The target is the EthD domain-containing protein.

Target sequence: MMKMVDLLVRKDGMTHEEFEEYWLEEHSELAKELPGLRKYVTSVSKDPEKAGYDGVLELYFDSTADMKAAFDSEKGTEVMADAAEFIDTEQGPTLILDETVQLDDLD

Starting binder sequence: SAFYEEVRNVLQAHLKAVQFYGSKEEAKAANEKFKANLKKKLGVSDKLLEVVERIFNMALEAGEAYRKDPAVRKAIFDLYDKETKELQ

The two are predicted to dock like this:
Amino acid sequence: MMKMVDLLVRKDGMTHEEFEEYWLEEHSELAKELPGLRKYVTSVSKDPEKAGYDGVLELYFDSTADMKAAFDSEKGTEVMADAAEFIDTEQGPTLILDETVQLDDLD
Amino acid sequence: SAFYEEVRNVLQAHLKAVQFYGSKEEAKAANEKFKANLKKKLGVSDKLLEVVERIFNMALEAGEAYRKDPAVRKAIFDLYDKETKELQ
Repeated sequence: MMKMVDLLVRKDGMTHEEFEEYWLEEHSELAKELPGLRKYVTSVSKDPEKAGYDGVLELYFDSTADMKAAFDSEKGTEVMADAAEFIDTEQGPTLILDETVQLDDLD
Repeated sequence: SAFYEEVRNVLQAHLKAVQFYGSKEEAKAANEKFKANLKKKLGVSDKLLEVVERIFNMALEAGEAYRKDPAVRKAIFDLYDKETKELQ
């Protein structure tokens, strides 16, 4: 399983609380509609000032090709446009990763 | 205007994602789909799409410098700002 990981910085003029609210209550509903998306995880920083980021985004796809198709889609453009409402699109590293689960004792 | 700023921000996100494409040809193909989506979903004019194309090509030509150097990204997007003012 591959994933994209984005470390997110909130848009100027927005509080961390406003960033969280918009992401979890507005943006996430749109982002869930990305074609081929297999898992979507939103992690909000407990201490954004110490961490230097407001959150971590994880998007899971079956392949890099499926990820590219999602971002090239009409829905992908809508998601990118909406992300600009609460994320500083200039900042934050992006990682494209192969995930290996070493332990899963949560469920 | 607010519209040109929205397109600017979407283009910036697009260019960030395109850097993960394996080749210049894949990046160009993705950009053609992106321009079609801008027109269809956001109502971007053909004249603004020409600006988008120029900015994309500058970023692609800059290569790694675009990814690593904020001053390069700023210079390229200053040109976007100048050209979009000329469309108004």

All structures and effects described here are computed predictions for the binding interface, not measurements.

## Mutant 1

The starting binder is the first incumbent, the design to beat. This mutant changes Tyr21 to Ser, in the loop after helix 1, and Lys41 to Arg, in helix 2. Tyr21 rests against target Lys68 and hydrogen-bonds to target Asp72, while Lys41 lies along target Glu74 and Glu78, forming a salt bridge with the latter.

The predicted effect on affinity is strongly detrimental. No reliable complex emerges, so new contacts cannot be assigned. Serine is probably too short to replace the tyrosine, although either mutation could be responsible.

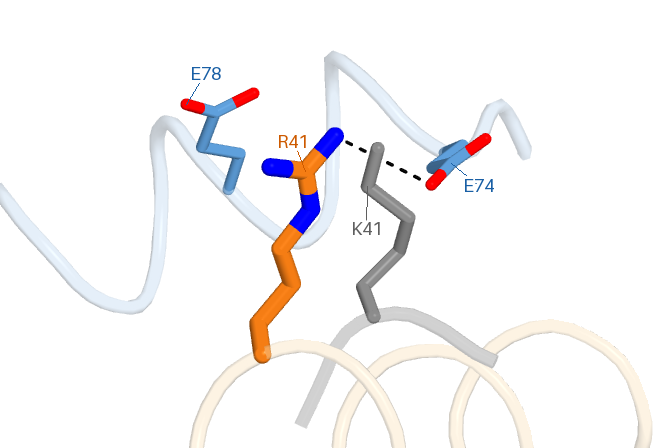
Lys41 to Arg beside target Glu74 and Glu78, with the old side chain gray, the new one orange and target residues blue. Throughout, dashed lines are the polar contacts of just the one model drawn; the discussion ignores those that don't recur across predictions.

## Mutant 2

Lys41 to His alters only the binder's partner for target Glu74 and Glu78. The mutation is predicted to disfavor complex formation, and the binder's placement becomes uncertain. A rigid, polar ring may fit poorly where the flexible lysine stem lies.

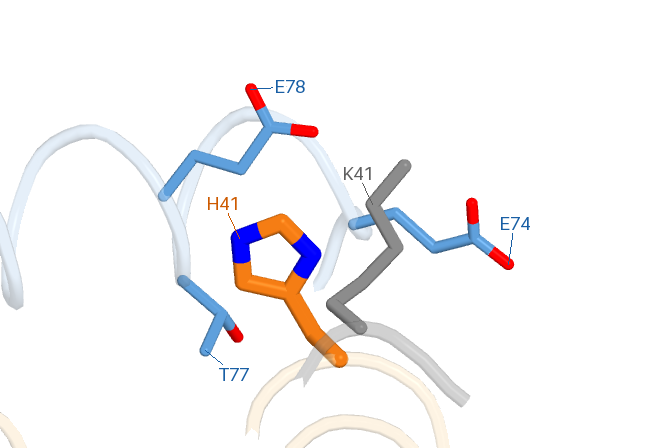
Lys41 to His, with target Glu74, Thr77 and Glu78.

## Mutant 3

Tyr21 to Met replaces the loop residue that meets target Lys68 and Asp72. Set against the incumbent, this mutant is predicted to be a far weaker binder, with no dependable bound structure. Methionine is hydrophobic but has neither ring nor hydroxyl, which suggests that at least one of these features matters.

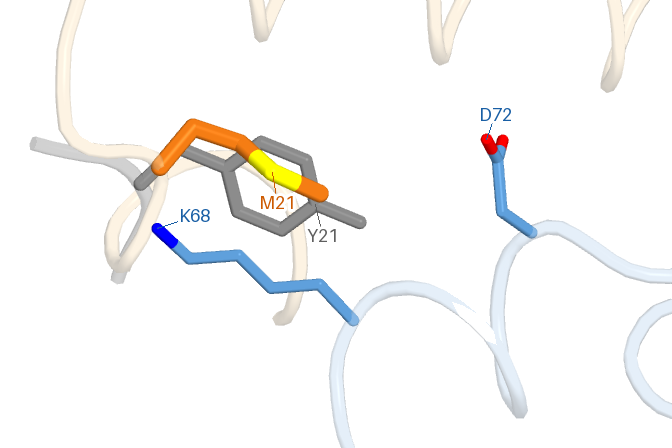
Tyr21 to Met, with target Lys68 and Asp72.

## Mutant 4

Gln12 to Asn, in helix 1, accompanies Ala30 to Asp, in helix 2. Gln12 hydrogen-bonds to target Thr89 and Glu90, whereas Ala30 only grazes target Asp72.

Modeling suggests a large loss of affinity and leaves the interface unresolved. Asp30 may crowd or repel target Asp72, and the shorter amide may miss its partners, but the two effects cannot be separated.

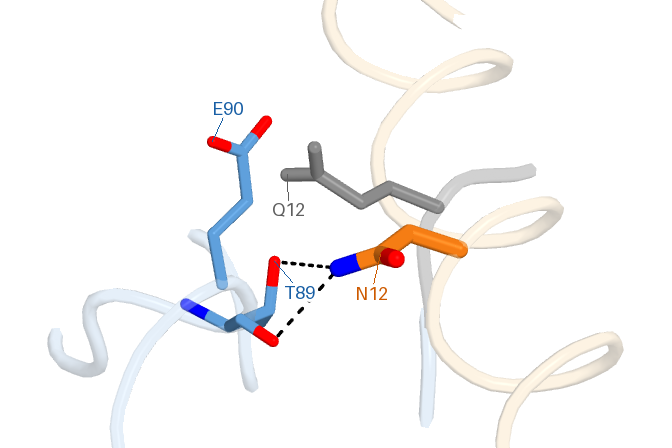
Gln12 to Asn, with target Thr89 and Glu90.

## Mutant 5

Asn9 to Thr changes a helix 1 residue touching target Ala84, and Lys41 to His again removes the salt bridge to target Glu78. In sum, the prediction is a severe setback, without a trustworthy complex. Because the pair fares worse than His41 alone, threonine probably adds a penalty, perhaps through an awkward fit of its branched side chain.

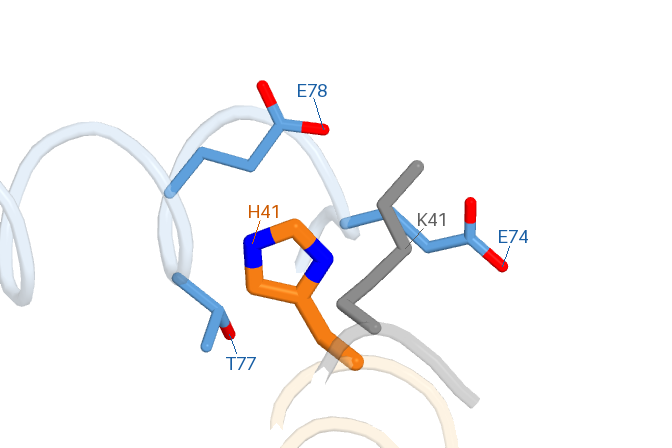
Lys41 to His, near target Glu74, Thr77 and Glu78.

## Mutant 6

Tyr21 to Asp is paired with Asn37 to Tyr. Tyr21 engages target Lys68 and Asp72. Asn37, in helix 2, hydrogen-bonds to the target backbone at Asp72 and Ser73 and to target Thr77, and also touches target Glu74.

With both in place, the binder is expected to bind far worse, and its contacts are uncertain. Asp21 would bring like charge toward target Asp72, while Tyr37 is unlikely to reproduce a compact amide's hydrogen bonds.

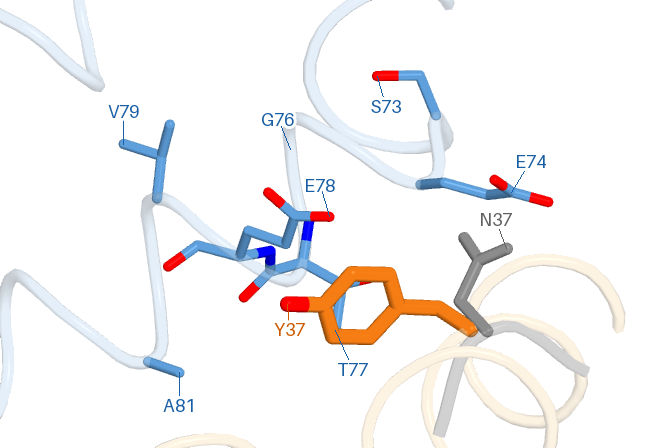
Asn37 to Tyr, overlaid on the incumbent's pose, with target residues including Ser73, Glu74, Thr77 and Glu78.

## Mutant 7

Gln12 to Ala removes the amide that bonds to target Thr89 and Glu90, and Lys41 to Arg enlarges the cation beside target Glu74 and Glu78. The expected effect on affinity is detrimental. Without a credible bound arrangement, the cost cannot be divided between the lost amide and the bulkier cation.

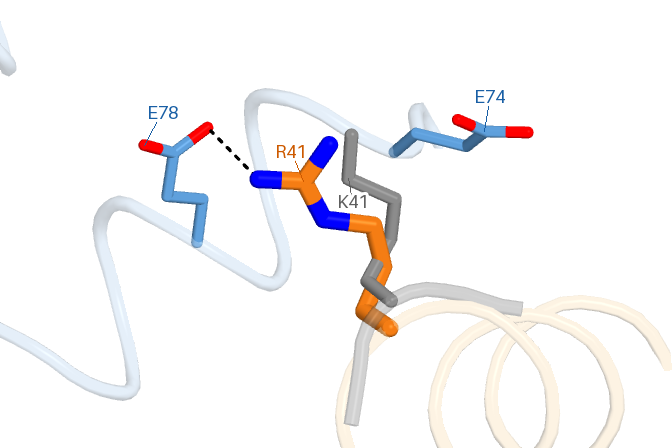
Lys41 to Arg, with target Glu74 and Glu78.

## Mutant 8

Lys33 to Ile and Phe34 to Tyr alter neighbors in helix 2 that contact target Asp72 and Met80, respectively. Together they are predicted to strongly disfavor complex formation, and no clear binding mode remains. Isoleucine removes a positive charge near an acid, and tyrosine may push a hydroxyl into a nonpolar contact. Either could contribute.

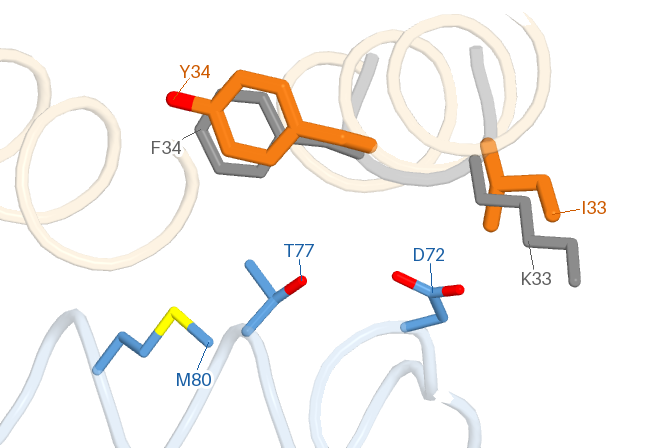
Lys33 to Ile and Phe34 to Tyr, with target Asp72, Thr77 and Met80.

## Mutant 9

Asn37 to Tyr now appears alone, replacing the amide that bonds to target Asp72, Ser73 and Thr77. Compared with the incumbent, the mutant is a much weaker binder in the model and cannot be placed reliably. This mutation is thus sufficient for a large predicted loss, probably because the site needs a small polar group close to the target backbone.

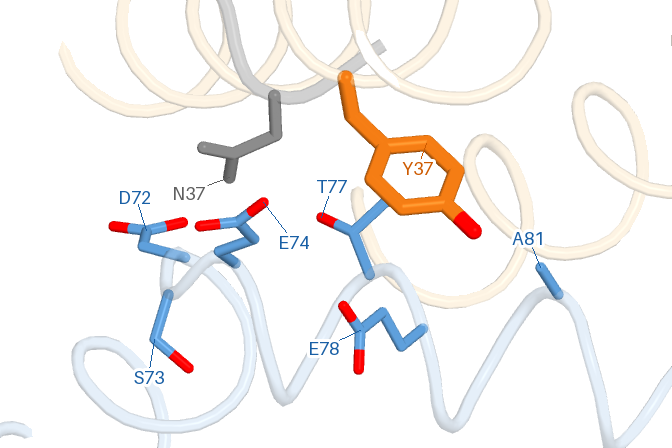
Asn37 to Tyr, with target residues including Asp72, Ser73, Glu74 and Thr77.

## Mutant 10

Ala30 to Leu enlarges the helix 2 residue that just reaches target Asp72. Modeling indicates that the binder loses much of its affinity, with no settled geometry for the complex. A light contact need not mean spare room: leucine, and perhaps the earlier aspartate, may simply be too large.

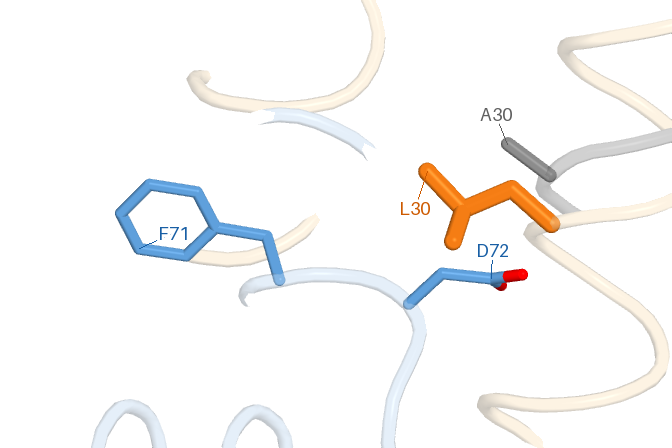
Ala30 to Leu, with target Phe71 and Asp72.

## Mutant 11

Ala13 to Leu enlarges a helix 1 residue that sits against target Met80. The computed result is a large improvement, and this mutant becomes the incumbent.

Leu13 reaches target Thr89 as well as Met80, plausibly burying surface that alanine leaves uncovered. Other contacts shift too. Binder Arg8 replaces binder Arg73 in a salt bridge with target Glu90, binder Ala17 meets target Phe71, and binder Phe34 loses contact with target Met80.

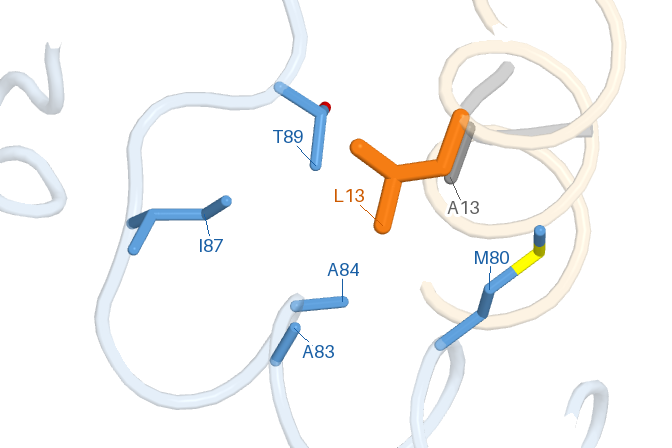
Ala13 to Leu, with target Met80, Ala83, Ala84, Ile87 and Thr89.

## Mutant 12

Ala30 to Ser and Lys41 to Leu are added to the Leu13 design. Ala30 brushes target Asp72, and Lys41 touches target Glu74 and pairs with target Glu78. With these mutations in place, the binder is predicted to bind better, and both are carried forward.

Ser30 hydrogen-bonds to target Asp72 while adding little bulk, and Leu41 lies against target Glu74, Thr77 and Glu78. Binder Gln12 loses its hydrogen bond to target Glu90. Neither mutation can be credited alone, but the salt bridge at position 41 appears dispensable here, perhaps because leucine covers the carbon portions of these polar target side chains.

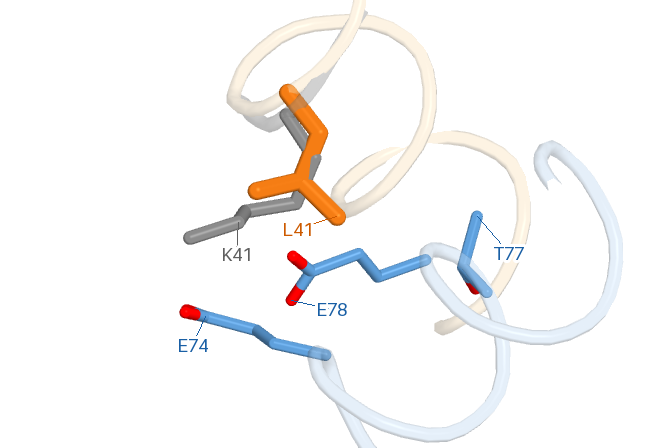
Lys41 to Leu, with target Glu74, Thr77 and Glu78.

## Mutant 13

Glu6 to His and Ala17 to Val both lie in helix 1. Glu6 sits near the like-charged target Glu85, and Ala17 touches target Phe71. The predicted effect on affinity is beneficial, so the incumbent acquires both.

His6 contacts target Ala81 and Glu85, while Val17 stays against target Phe71. Binder Leu13 now also reaches target Ala83 and Ala84, and binder His14 meets target Met80. Relief of repulsion and fuller nonpolar packing may each contribute.

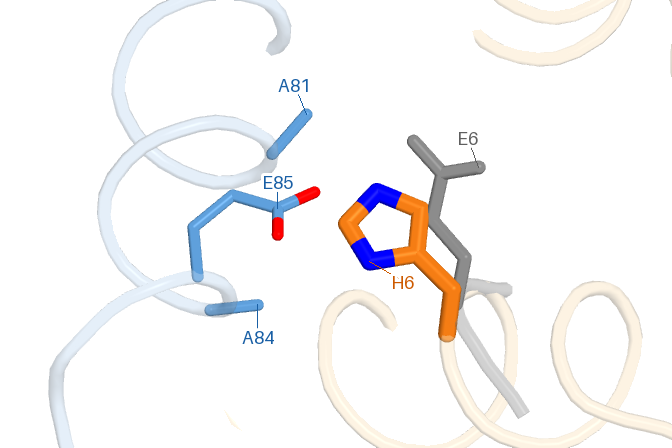
Glu6 to His, with target Ala81, Ala84 and Glu85.

## Mutant 14

Gln12 to Asn and Lys16 to Trp change two helix 1 residues facing a target loop. Gln12 hydrogen-bonds to target Thr89, and Lys16 to the backbone of target Thr89, Gln91 and Gly92. The pair is expected to disfavor complex formation and is not kept.

Asn12 still touches target Thr89, and Trp16 leans on target Gln91 and Gly92, but the hydrogen bonds disappear. Binder His6 and Leu13 also lose contact with target Glu85 and Ala84, respectively. The loop seems to need well-placed hydrogen-bonding groups more than bulk.

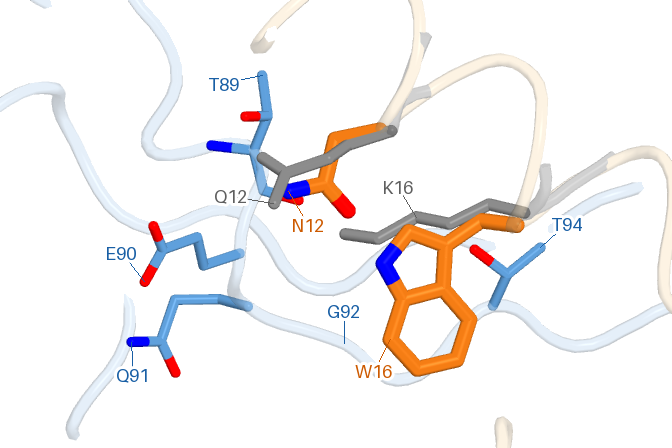
Lys16 to Trp and Gln12 to Asn, with target Thr89, Glu90, Gln91, Gly92 and Thr94.

## Mutant 15

Gln12 to Arg puts a longer, charged side chain in place of the amide bonded to target Thr89. Set against the incumbent, the mutant is predicted to be an equivalent binder, and Gln12 stays.

Arg12 touches target Thr89 without the hydrogen bond and forms a salt bridge with target Glu90, while binder Arg8 loses its own bridge to that residue. Exchanging one partner for another apparently brings no net gain.

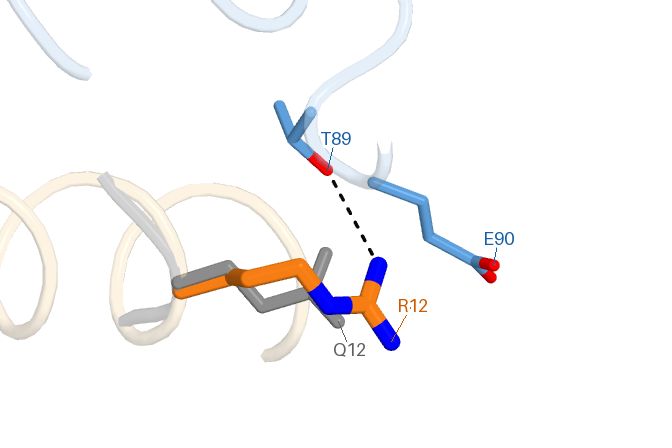
Gln12 to Arg, with target Thr89 and Glu90.

## Mutant 16

Ala29 to Lys changes a helix 2 position with no consistent target contact. Modeling suggests that the binder retains its affinity, and the incumbent stands. Lysine finds no lasting partner either, so its charge presumably has little to act on.

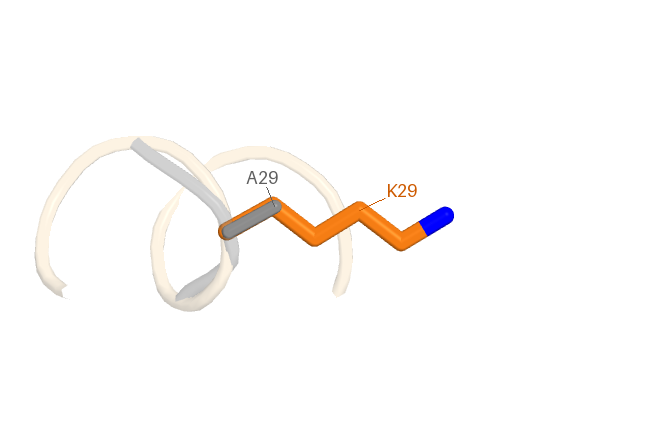
Ala29 to Lys, with no target residue near enough to show.

## Mutant 17

Lys33 to His replaces a helix 2 side chain resting on target Asp72. Overall, the prediction is a neutral change, which is not adopted. Histidine makes the same contact, suggesting that a full positive charge is unnecessary there in this background.

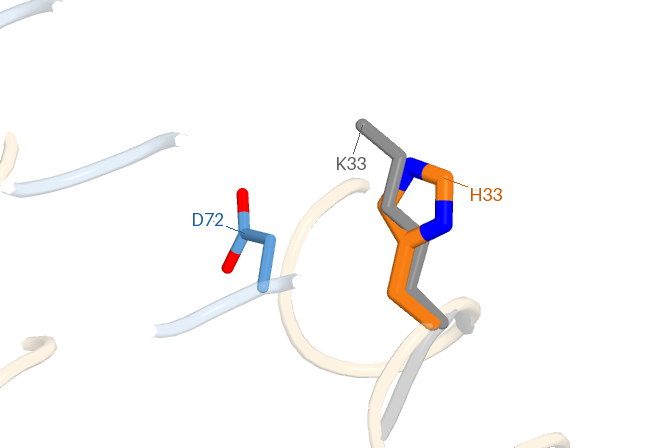
Lys33 to His, with target Asp72.

## Mutant 18

Ser1 to Asn, at the binder's amino terminus, accompanies Ala62 to Ser, in helix 3. Neither original residue regularly touches the target. With both mutations in place, the binder is expected to bind about as well, leaving the incumbent unchanged. The new residues also stay out of the interface, which probably explains the result.

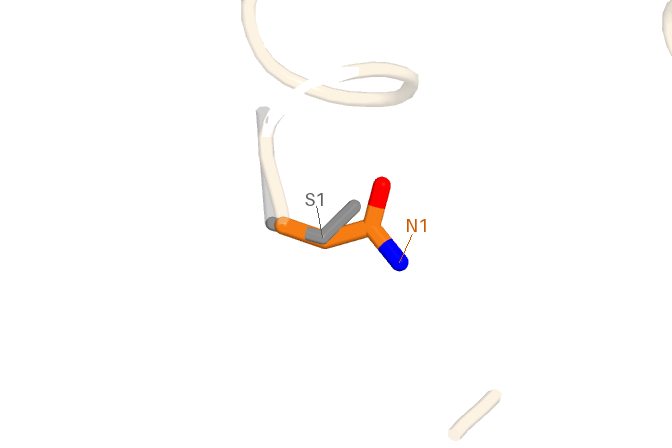
Ser1 to Asn, with no target residue close enough to appear.

## Mutant 19

Leu13 to Ile moves the branch point of the helix 1 side chain that contacts target Met80, Ala83, Ala84 and Thr89. No appreciable effect on affinity is expected, and Leu13 is retained. Isoleucine meets the same residues, so nonpolar volume seems to matter more than exact shape.

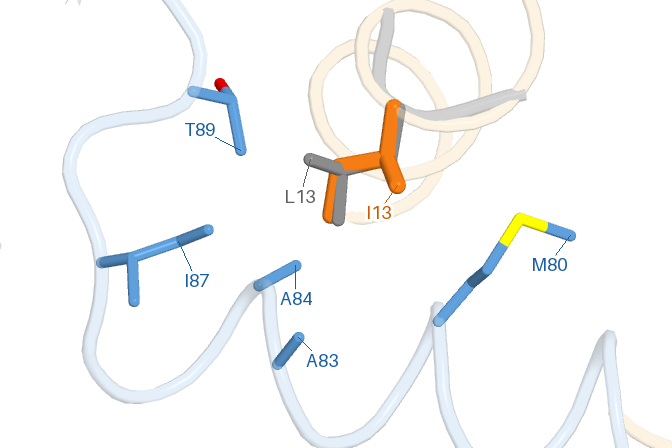
Leu13 to Ile, with target Met80, Ala83, Ala84, Ile87 and Thr89.

## The resulting design

The best design is mutant 13, which is predicted to bind far better than the start. It carries Glu6 to His, Ala13 to Leu, Ala17 to Val, Ala30 to Ser and Lys41 to Leu.

Final binder sequence: SAFYEHVRNVLQLHLKVVQFYGSKEEAKASNEKFKANLKKLLGVSDKLLEVVERIFNMALEAGEAYRKDPAVRKAIFDLYDKETKELQ

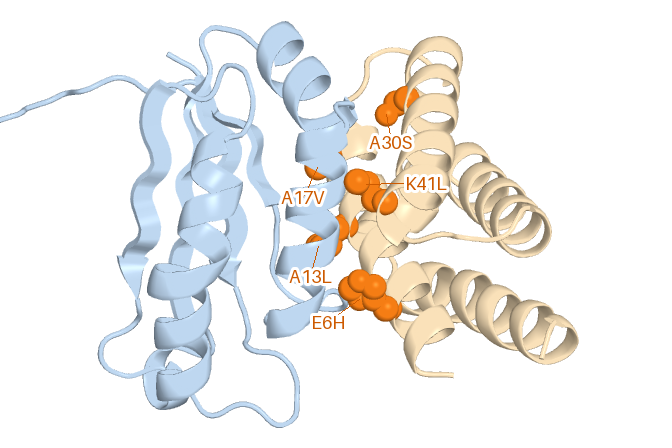
The whole final complex, with the target pale blue, the binder pale orange and side chains that differ from the start as orange spheres.

The predictions favor a nonpolar face on helix 1 that covers target Phe71, Met80 and the nearby alanines. The clearest gain is at binder position 13, where leucine or isoleucine serves, flanked by Val10 and Val17. On helix 2, Phe34 touches target Thr77 and Met80 in the final model, and Leu41 extends the packing. The support for His6, Val17, Ser30 and Leu41 comes only from paired mutations.

Around this patch, the models favor polar groups of the proper reach: Tyr21 and Ser30 for target Asp72, Asn37 for target Thr77 and the nearby backbone, and Lys16 for the backbone of the target loop around Gln91. Position 12 accepts glutamine or arginine, and position 33 lysine or histidine. The predictions argue against replacing Tyr21, adding bulk at positions 30 or 37, or placing histidine at 41. More tentatively, they disfavor tryptophan at 16, arginine at 41, and acidic side chains facing target Asp72 or Glu85.